# Side-chain preferences of a nanobody against a hydroxymyristoyl-ACP dehydratase

An aspartate set among the hydrophobic side chains of a helix is the most distinctive residue of the site considered here. The target is hydroxymyristoyl-ACP dehydratase from Fastidiosibacteraceae, possibly a single domain of it, and the binder is a nanobody. Every complex described is a model, and every outcome is predicted from such models rather than measured.

Target sequence: MINDHTRLPQIIHQSITQNEDEAQLELDIYFHRDLIFFKGHFENTPILPGIAQTDFVIAFAARFLEVDKKTIANIPQLKFSRVILPESTLKLCISKKPNLLTFRYIDKNNATYSNGKIKL

Starting nanobody: DVQLVESGGGLVQPGGSLRLSCVASGFTVSDYYMGWVRQAPGKGLEWVSEIMLLGLTLYADSVKGRFAISRDNAKNTLYLQMNRLKPEDTAVYYCARGEDGEDGFAYAGQGTQVTVSS

Folding the sequences together gives this model.
Amino acid sequence: MINDHTRLPQIIHQSITQNEDEAQLELDIYFHRDLIFFKGHFENTPILPGIAQTDFVIAFAARFLEVDKKTIANIPQLKFSRVILPESTLKLCISKKPNLLTFRYIDKNNATYSNGKIKL
Amino acid sequence: DVQLVESGGGLVQPGGSLRLSCVASGFTVSDYYMGWVRQAPGKGLEWVSEIMLLGLTLYADSVKGRFAISRDNAKNTLYLQMNRLKPEDTAVYYCARGEDGEDGFAYAGQGTQVTVSS
């Protein structure tokens, strides 16, 4: 195992619920200040880019919901509402249906930071 | 079986260029975080570069602006273009693959030697 950098937010807590054709993953995640996207060499401003937010969803869905990454057919949709800053803790909610992933990044007050859809 | 085979290393003068290749088998390169790490003589492993699932590229400060990572899904191959090489770039370079939803790399090849010397 080679691990000399941090590219994913830290998972604090996870839960999965499954019914019929829908699986829901909820992750409490912490965006450590050492996350590579917050270091100055990535960009001048330490803001988590939208493509990275979507990339995390794909990675976690593959790990926890057994999403087959080969089925992802289209450019994911992301709607950006609030900036995710270093040392934030958010809940990432991912719902898997047969042909669709949906996701939301929310805070403890249910304010939406980002959300989107990925066709499977 | 997961296999990663690096090639393209060699001896080059300072200021020169090399392109490293990493042919993958047992998996598709675009399905995983892929990257390059290096080990200079007498040193630990150093992360060099990475390409994420959606194609975002990341670089260590020491190589930013000089190195470029890319992948060719048709050939199932990862590349590292190294320009303006310096003696401190001398190292064994390893192609590496991550695991889903985890930091770090779980697999690496046997490496290819790059020596930058006059």

Numbering runs sequentially along each chain and follows no antibody scheme. In the starting model the aspartate, target Asp55, accepts hydrogen bonds from binder Tyr33 and from the backbone of binder Leu53 and Leu54. The binder loop from Asp100 to Phe105 meets the target's N-terminal segment and Arg63. Each trial applies one or more swaps to the parent, the best design at that point.

(1) Swapping binder Phe105 to Ile ranks far lower, and the starting design remains the parent. Phe105 rests against target Ile2, and their backbones share a hydrogen bond. The variant cannot be placed reliably on the target, so it is only an inference that a shorter, branched side chain supports this pairing less well.

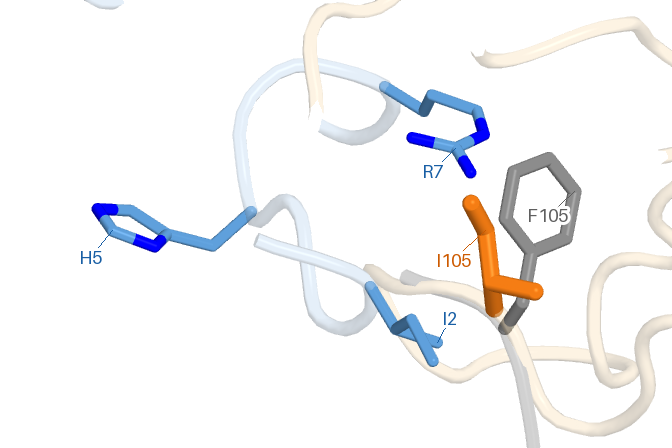
Binder Phe105 to Ile, with the old side chain in gray, the new one in orange, and target Ile2, His5 and Arg7 in blue. Each close-up shows one of several predicted models, with close polar atoms joined by dashes; only those that persist from model to model count as bonds in the text.

(2) Together, binder Met52 to Phe, Leu56 to Gly and Leu58 to Val are expected to hurt greatly. The original residues cover a hydrophobic patch of target Ile36, Phe37, Phe42 and Ile51, whereas the variant has no dependable docking. Shortening both leucines may uncover the patch, but no single swap can be blamed.

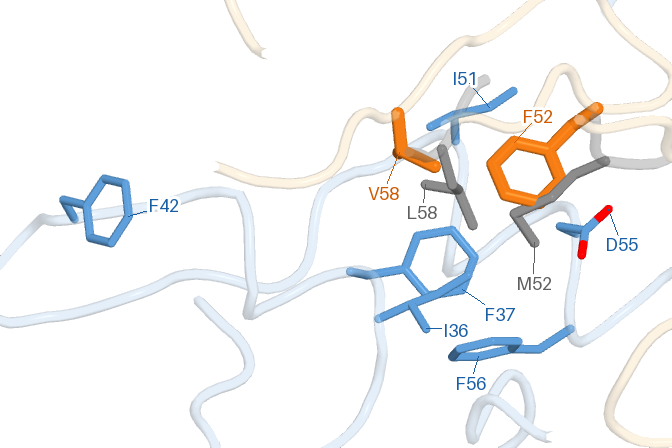
Binder Met52 to Phe and Leu58 to Val, near target Ile36, Phe37 and Phe42.

(3) With binder Gly101 to Val, the design ranks much worse. The glycine backbone hydrogen-bonds to target Arg63, and the variant's position is too uncertain to assign contacts. The loop may need the small size or conformational freedom of glycine here.

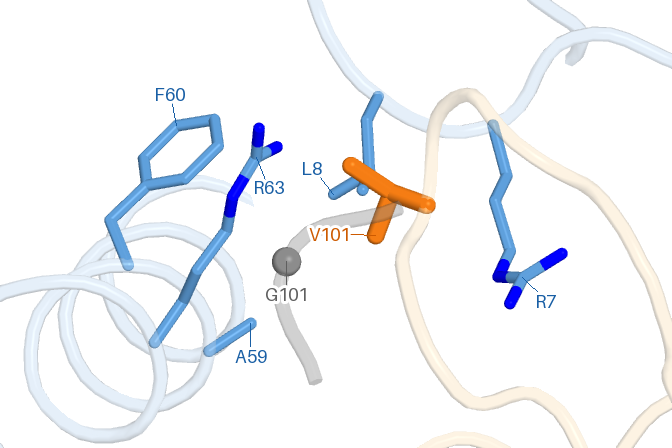
Binder Gly101 to Val, laid onto the parent's pose, near target Leu8, Phe60 and Arg63.

(4) Changing binder Asp103 to Met, Gly104 to Glu and Phe105 to Trp ranks far below the parent. This stretch normally hydrogen-bonds to target Ile2, Arg7 and Leu8. No convincing complex emerges, perhaps because three larger side chains cannot all fit along the target's N-terminal segment.

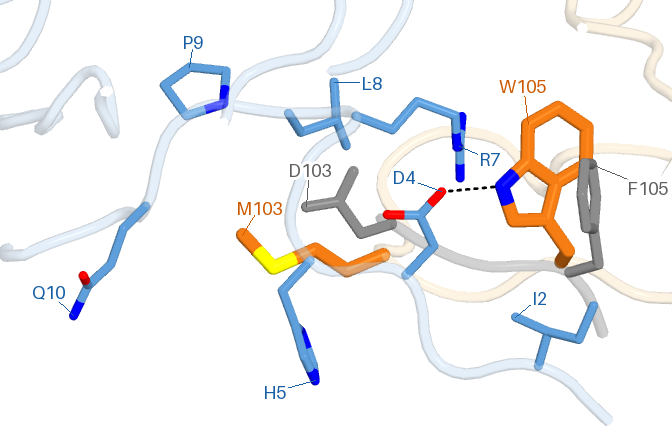
Binder Asp103 to Met and Phe105 to Trp, beside target Ile2, Arg7 and Leu8.

(5) On swapping binder Asp31 to Leu, the modelled interface improves greatly, and the variant becomes the parent. The backbone hydrogen bond to target Lys69 survives, while a salt bridge with Lys70 gives way to packing against both lysines. Lysine has a long hydrocarbon stem, which plausibly suits leucine. Contacts also shift elsewhere and may contribute: binder Met52 reaches target Phe56, and binder Leu58 trades target Phe42 for Phe37.

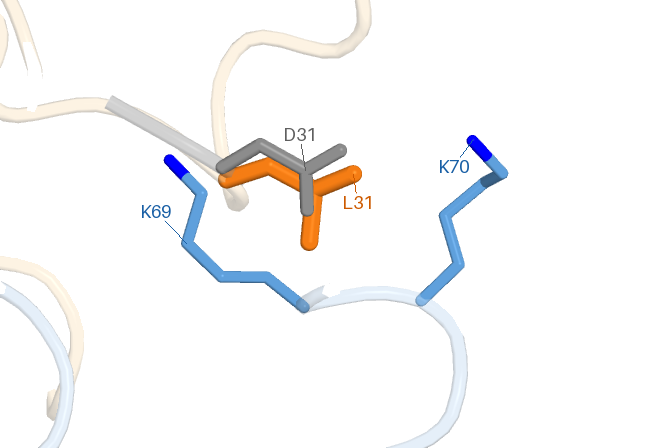
Binder Asp31 to Leu, with target Lys69 and Lys70.

(6) Binder Met52 to Phe, now alone, ranks lower and is dropped. Methionine touches target Phe37, Asp55 and Phe56, but phenylalanine keeps only Phe37. A flexible chain probably follows this uneven surface better than a rigid ring does.

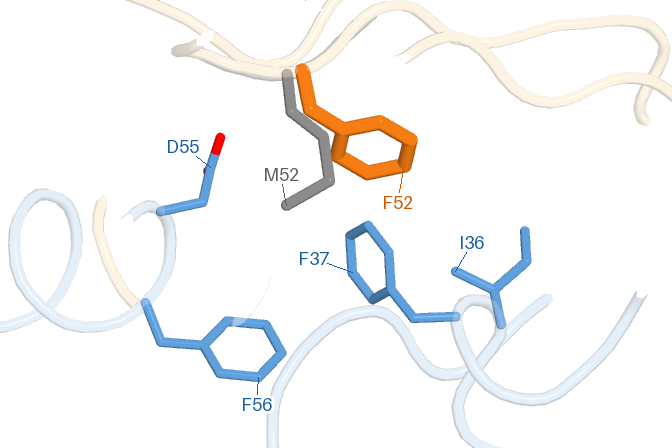
Binder Met52 to Phe, with target Phe37, Asp55 and Phe56.

(7) The swap of binder Leu54 to Arg is expected to hurt severely. Leucine nestles among target Ile51, Thr54, Asp55, Ile58 and Ile75, and the variant finds no trustworthy placement. Although Asp55 offers an opposite charge, burying arginine in this largely nonpolar pocket probably costs more than a salt bridge could repay.

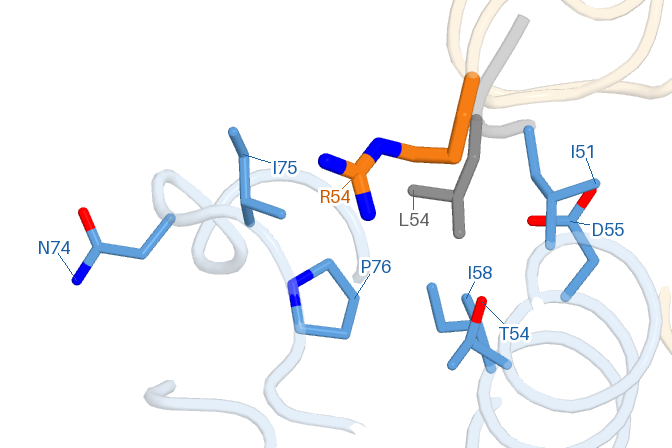
Binder Leu54 to Arg, among target Ile51, Asp55, Ile58 and Ile75.

(8) Binder Glu102 to Asp, Asp103 to Glu and Phe105 to His jointly rank far worse. In the parent, Glu102 touches target Arg63, Asp103 forms a salt bridge with target Arg7, and Phe105 lies against target His5. The variant's binding mode is unresolved, so the cause is unclear, but conserving the acidic charges is not enough.

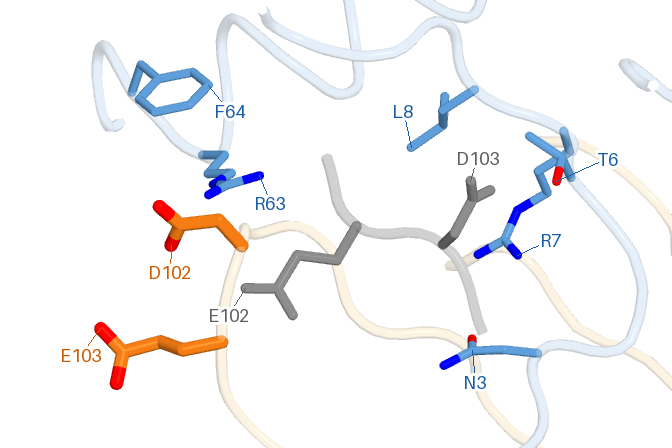
Binder Glu102 to Asp and Asp103 to Glu, laid onto the parent's pose, near target Thr6, Arg7 and Arg63.

(9) With binder Gly101 to Tyr, the modelled interface deteriorates sharply. Tyrosine leans on target Arg63, but the backbone hydrogen bond to that residue disappears, as does the contact of binder Asp100 with target Ala62. As with valine, an added side chain seems to disturb the loop.

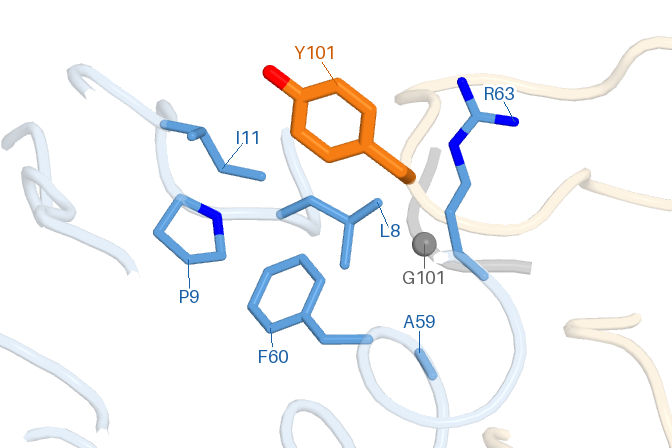
Binder Gly101 to Tyr, with target Leu8, Phe60 and Arg63.

(10) Combining binder Leu31 to Gly, Tyr33 to Trp and Met52 to Phe ranks about level with the parent, which is retained. Glycine keeps the backbone bond to target Lys69 but loses the packing on both lysines, and Phe52 again touches only target Phe37. Tryptophan adds contacts with target Phe37 and Phe56. Since Phe52 alone ranks lower, the other swaps may together offset it.

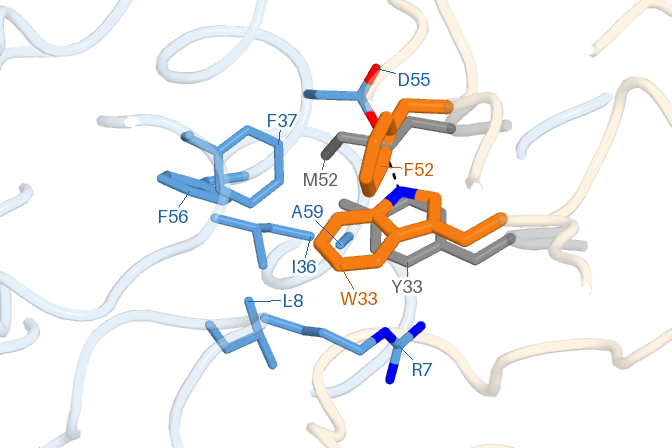
Binder Tyr33 to Trp and Met52 to Phe, with target Phe37, Asp55 and Phe56.

(11) A variant carrying binder Met52 to Phe, Gly101 to Phe and Asp103 to Asn ranks much lower. Phe101 reaches target Leu8, Phe60, Arg63 and Phe64, yet its backbone bond to Arg63 is gone. Asn103 lacks the aspartate's polar links to target Arg7 and Leu8, and binder Tyr33 parts from target Asp55. The new hydrophobic contact apparently fails to compensate, though each swap's share is unknown.

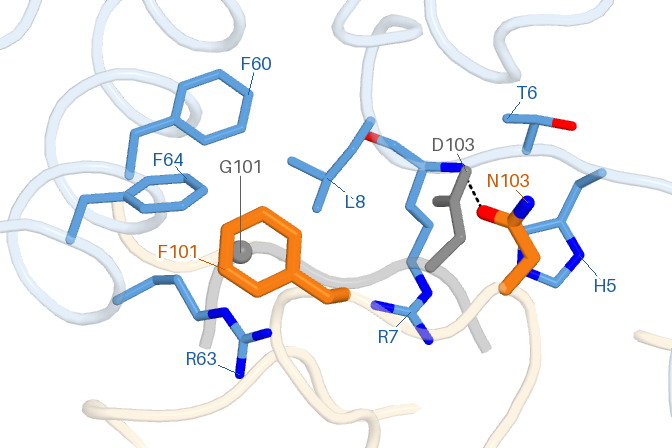
Binder Gly101 to Phe and Asp103 to Asn, with target Thr6, Arg7, Phe60 and Arg63.

(12) Binder Tyr32 to Ile is expected to hurt substantially. The tyrosine only grazes target Lys69, yet without it the nanobody has no well-defined position. Target contacts do not explain this result; the ring may instead support the binder's own loop structure.

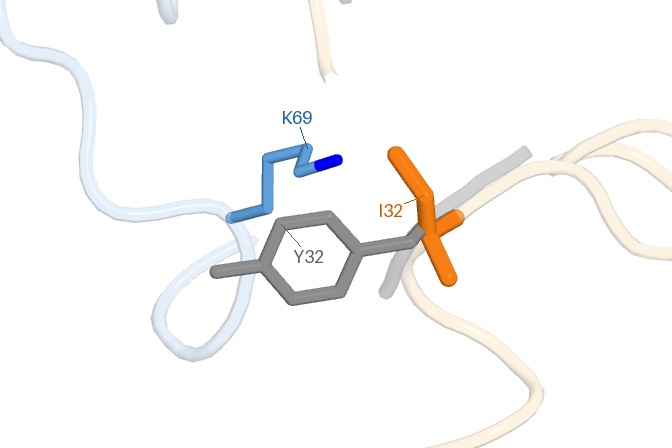
Binder Tyr32 to Ile, beside target Lys69.

(13) On its own, binder Tyr33 to Trp ranks higher and joins Leu31 in the new parent. Tryptophan preserves the contacts with target Arg7 and Leu8 and the hydrogen bond to Asp55, while extending to Phe56. The likely advantage is that the indole offers more nonpolar surface and still carries a hydrogen-bond donor, which also fits the compensation suggested in trial 10.

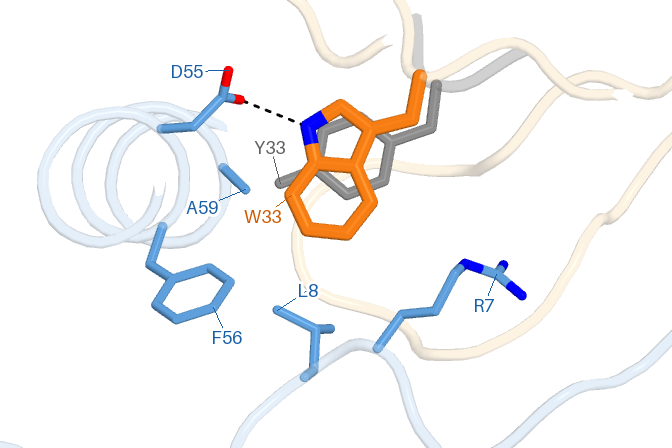
Binder Tyr33 to Trp, with target Arg7, Leu8, Asp55 and Phe56.

(14) Repeated on this parent, binder Gly101 to Tyr ranks far worse. This time the backbone bond to target Arg63 persists, and tyrosine adds contacts with target Leu8 and Phe60 and a hydrogen bond to the Pro9 backbone. Loss of the Arg63 bond therefore cannot be the general explanation. Binder Glu102 loses its packing against target Arg63, and binder Phe105 leaves target Ile2, suggesting that the loop is displaced or strained.

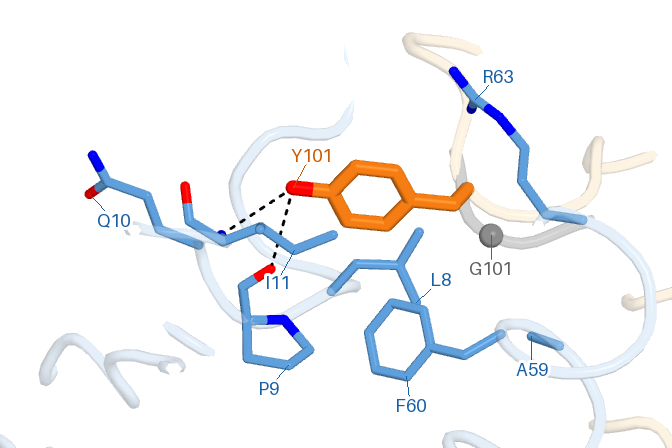
Binder Gly101 to Tyr, with target Leu8, Pro9, Phe60 and Arg63.

(15) Swapping binder Asp103 to Lys leaves the ranking essentially unchanged, and the parent stands. Here the aspartate touches target Arg7 and hydrogen-bonds to its backbone, whereas lysine lies against target Asp4. Tolerance of a charge reversal suggests that the negative charge is dispensable.

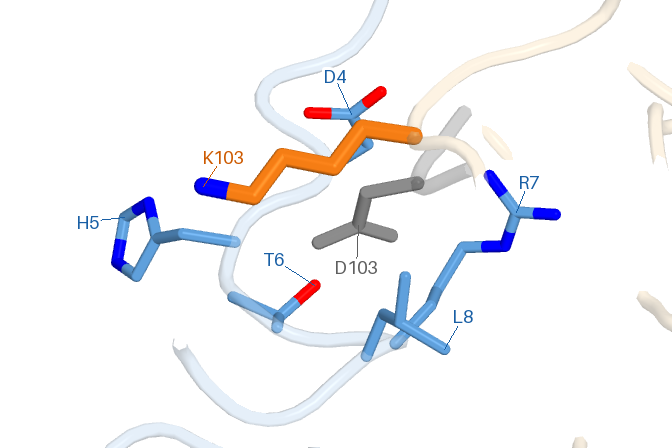
Binder Asp103 to Lys, with target Asp4 and Arg7.

(16) When binder Leu53 is swapped to His, the modelled interface deteriorates. Leucine touches target Ile58 and bonds to Asp55 through its backbone. Histidine keeps both interactions, adds a hydrogen bond to Asp55, and reaches target Ala59 and Lys69. These gains do not explain the decline, which may reflect the cost of burying a polar ring.

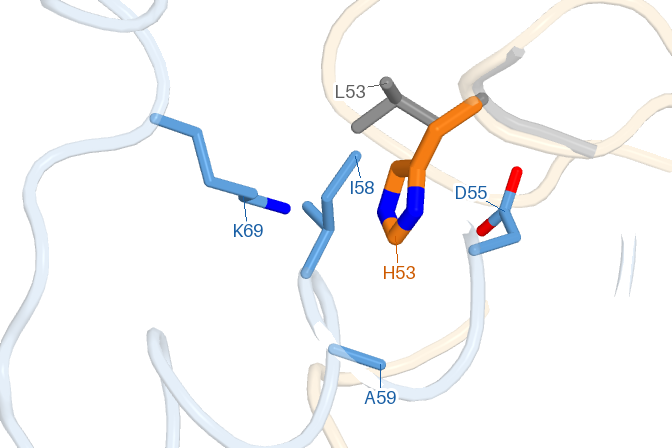
Binder Leu53 to His, with target Asp55, Ile58, Ala59 and Lys69.

(17) Binder Asp103 to Ser is expected neither to help nor to hurt, and is not carried forward. In place of the aspartate's contacts, serine hydrogen-bonds to the backbone of target Asp4 and, through its own backbone, to target Arg7. This segment seems to offer alternative partners to different polar residues.

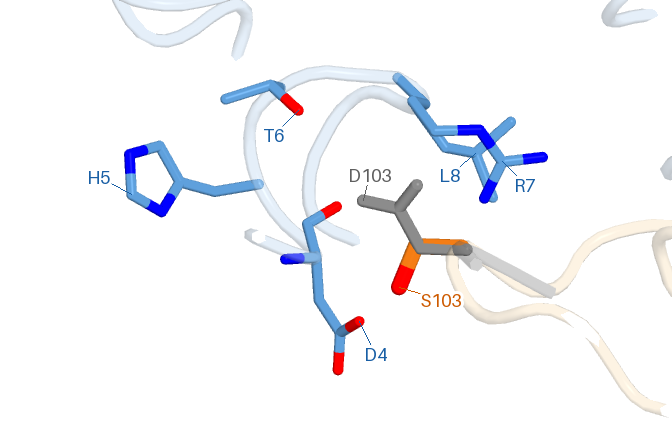
Binder Asp103 to Ser, with target Asp4 and Arg7.

(18) Binder Leu31 to Ile, Leu53 to Val and Ala106 to Lys together rank better, and all are kept. Ile31 preserves the contacts with target Lys69 and Lys70. Val53 holds the backbone bond to target Asp55 but no longer reaches Ile58. Ala106 only brushes target Met1, and Lys106 has no consistent target partner. Elsewhere, binder Leu58 gains target Phe42 and binder Asp100 gains target Arg63, while some loop contacts with target Arg7 lapse. The contacts give no clear explanation, and no swap can be credited alone.

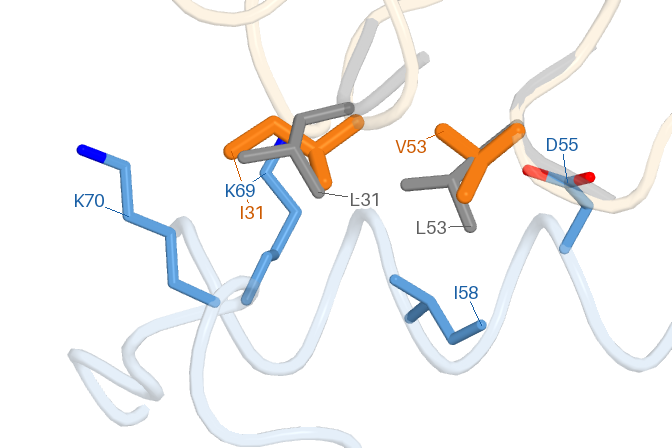
Binder Leu31 to Ile and Leu53 to Val, with target Asp55, Ile58, Lys69 and Lys70.

The design from trial 18 is the best of the series. It differs from the start by Asp31 to Ile, Tyr33 to Trp, Leu53 to Val and Ala106 to Lys, ranks far higher, and has a confidently predicted interface.

Final nanobody: DVQLVESGGGLVQPGGSLRLSCVASGFTVSIYWMGWVRQAPGKGLEWVSEIMVLGLTLYADSVKGRFAISRDNAKNTLYLQMNRLKPEDTAVYYCARGEDGEDGFKYAGQGTQVTVSS

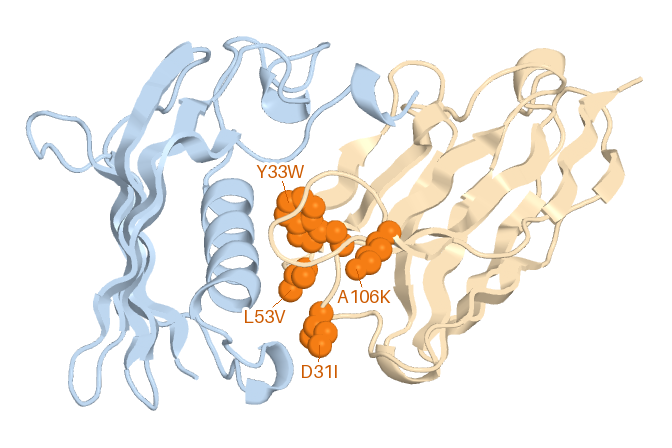
The final complex, with the target in pale blue, the binder in pale orange, and side chains that differ from the start as orange spheres.

The predictions favor a binder that supplies hydrogen bonds to target Asp55 and surrounds them with nonpolar contact. Tryptophan at binder position 33 does both, and the backbone at 53 and 54 provides further bonds. Position 53 suits leucine or valine, and 54 suits leucine, set among the target's isoleucines. Flexible Met52, with Leu56 and Leu58, covers the patch around target Phe37 and Phe42, while leucine or isoleucine at binder position 31 lies along target Lys69 and Lys70. Binder Glu50 and Asp100 form salt bridges with target Arg7 and Lys69 respectively, although no trial tests them.

The models also favor keeping binder Gly101, Tyr32 and Phe105, whereas position 103 accepts aspartate, lysine or serine. The choices to avoid are aspartate at 31, phenylalanine at 52, histidine at 53, arginine at 54, isoleucine at 32 or 105, and a bulky side chain at 101, even one that adds contacts with the target.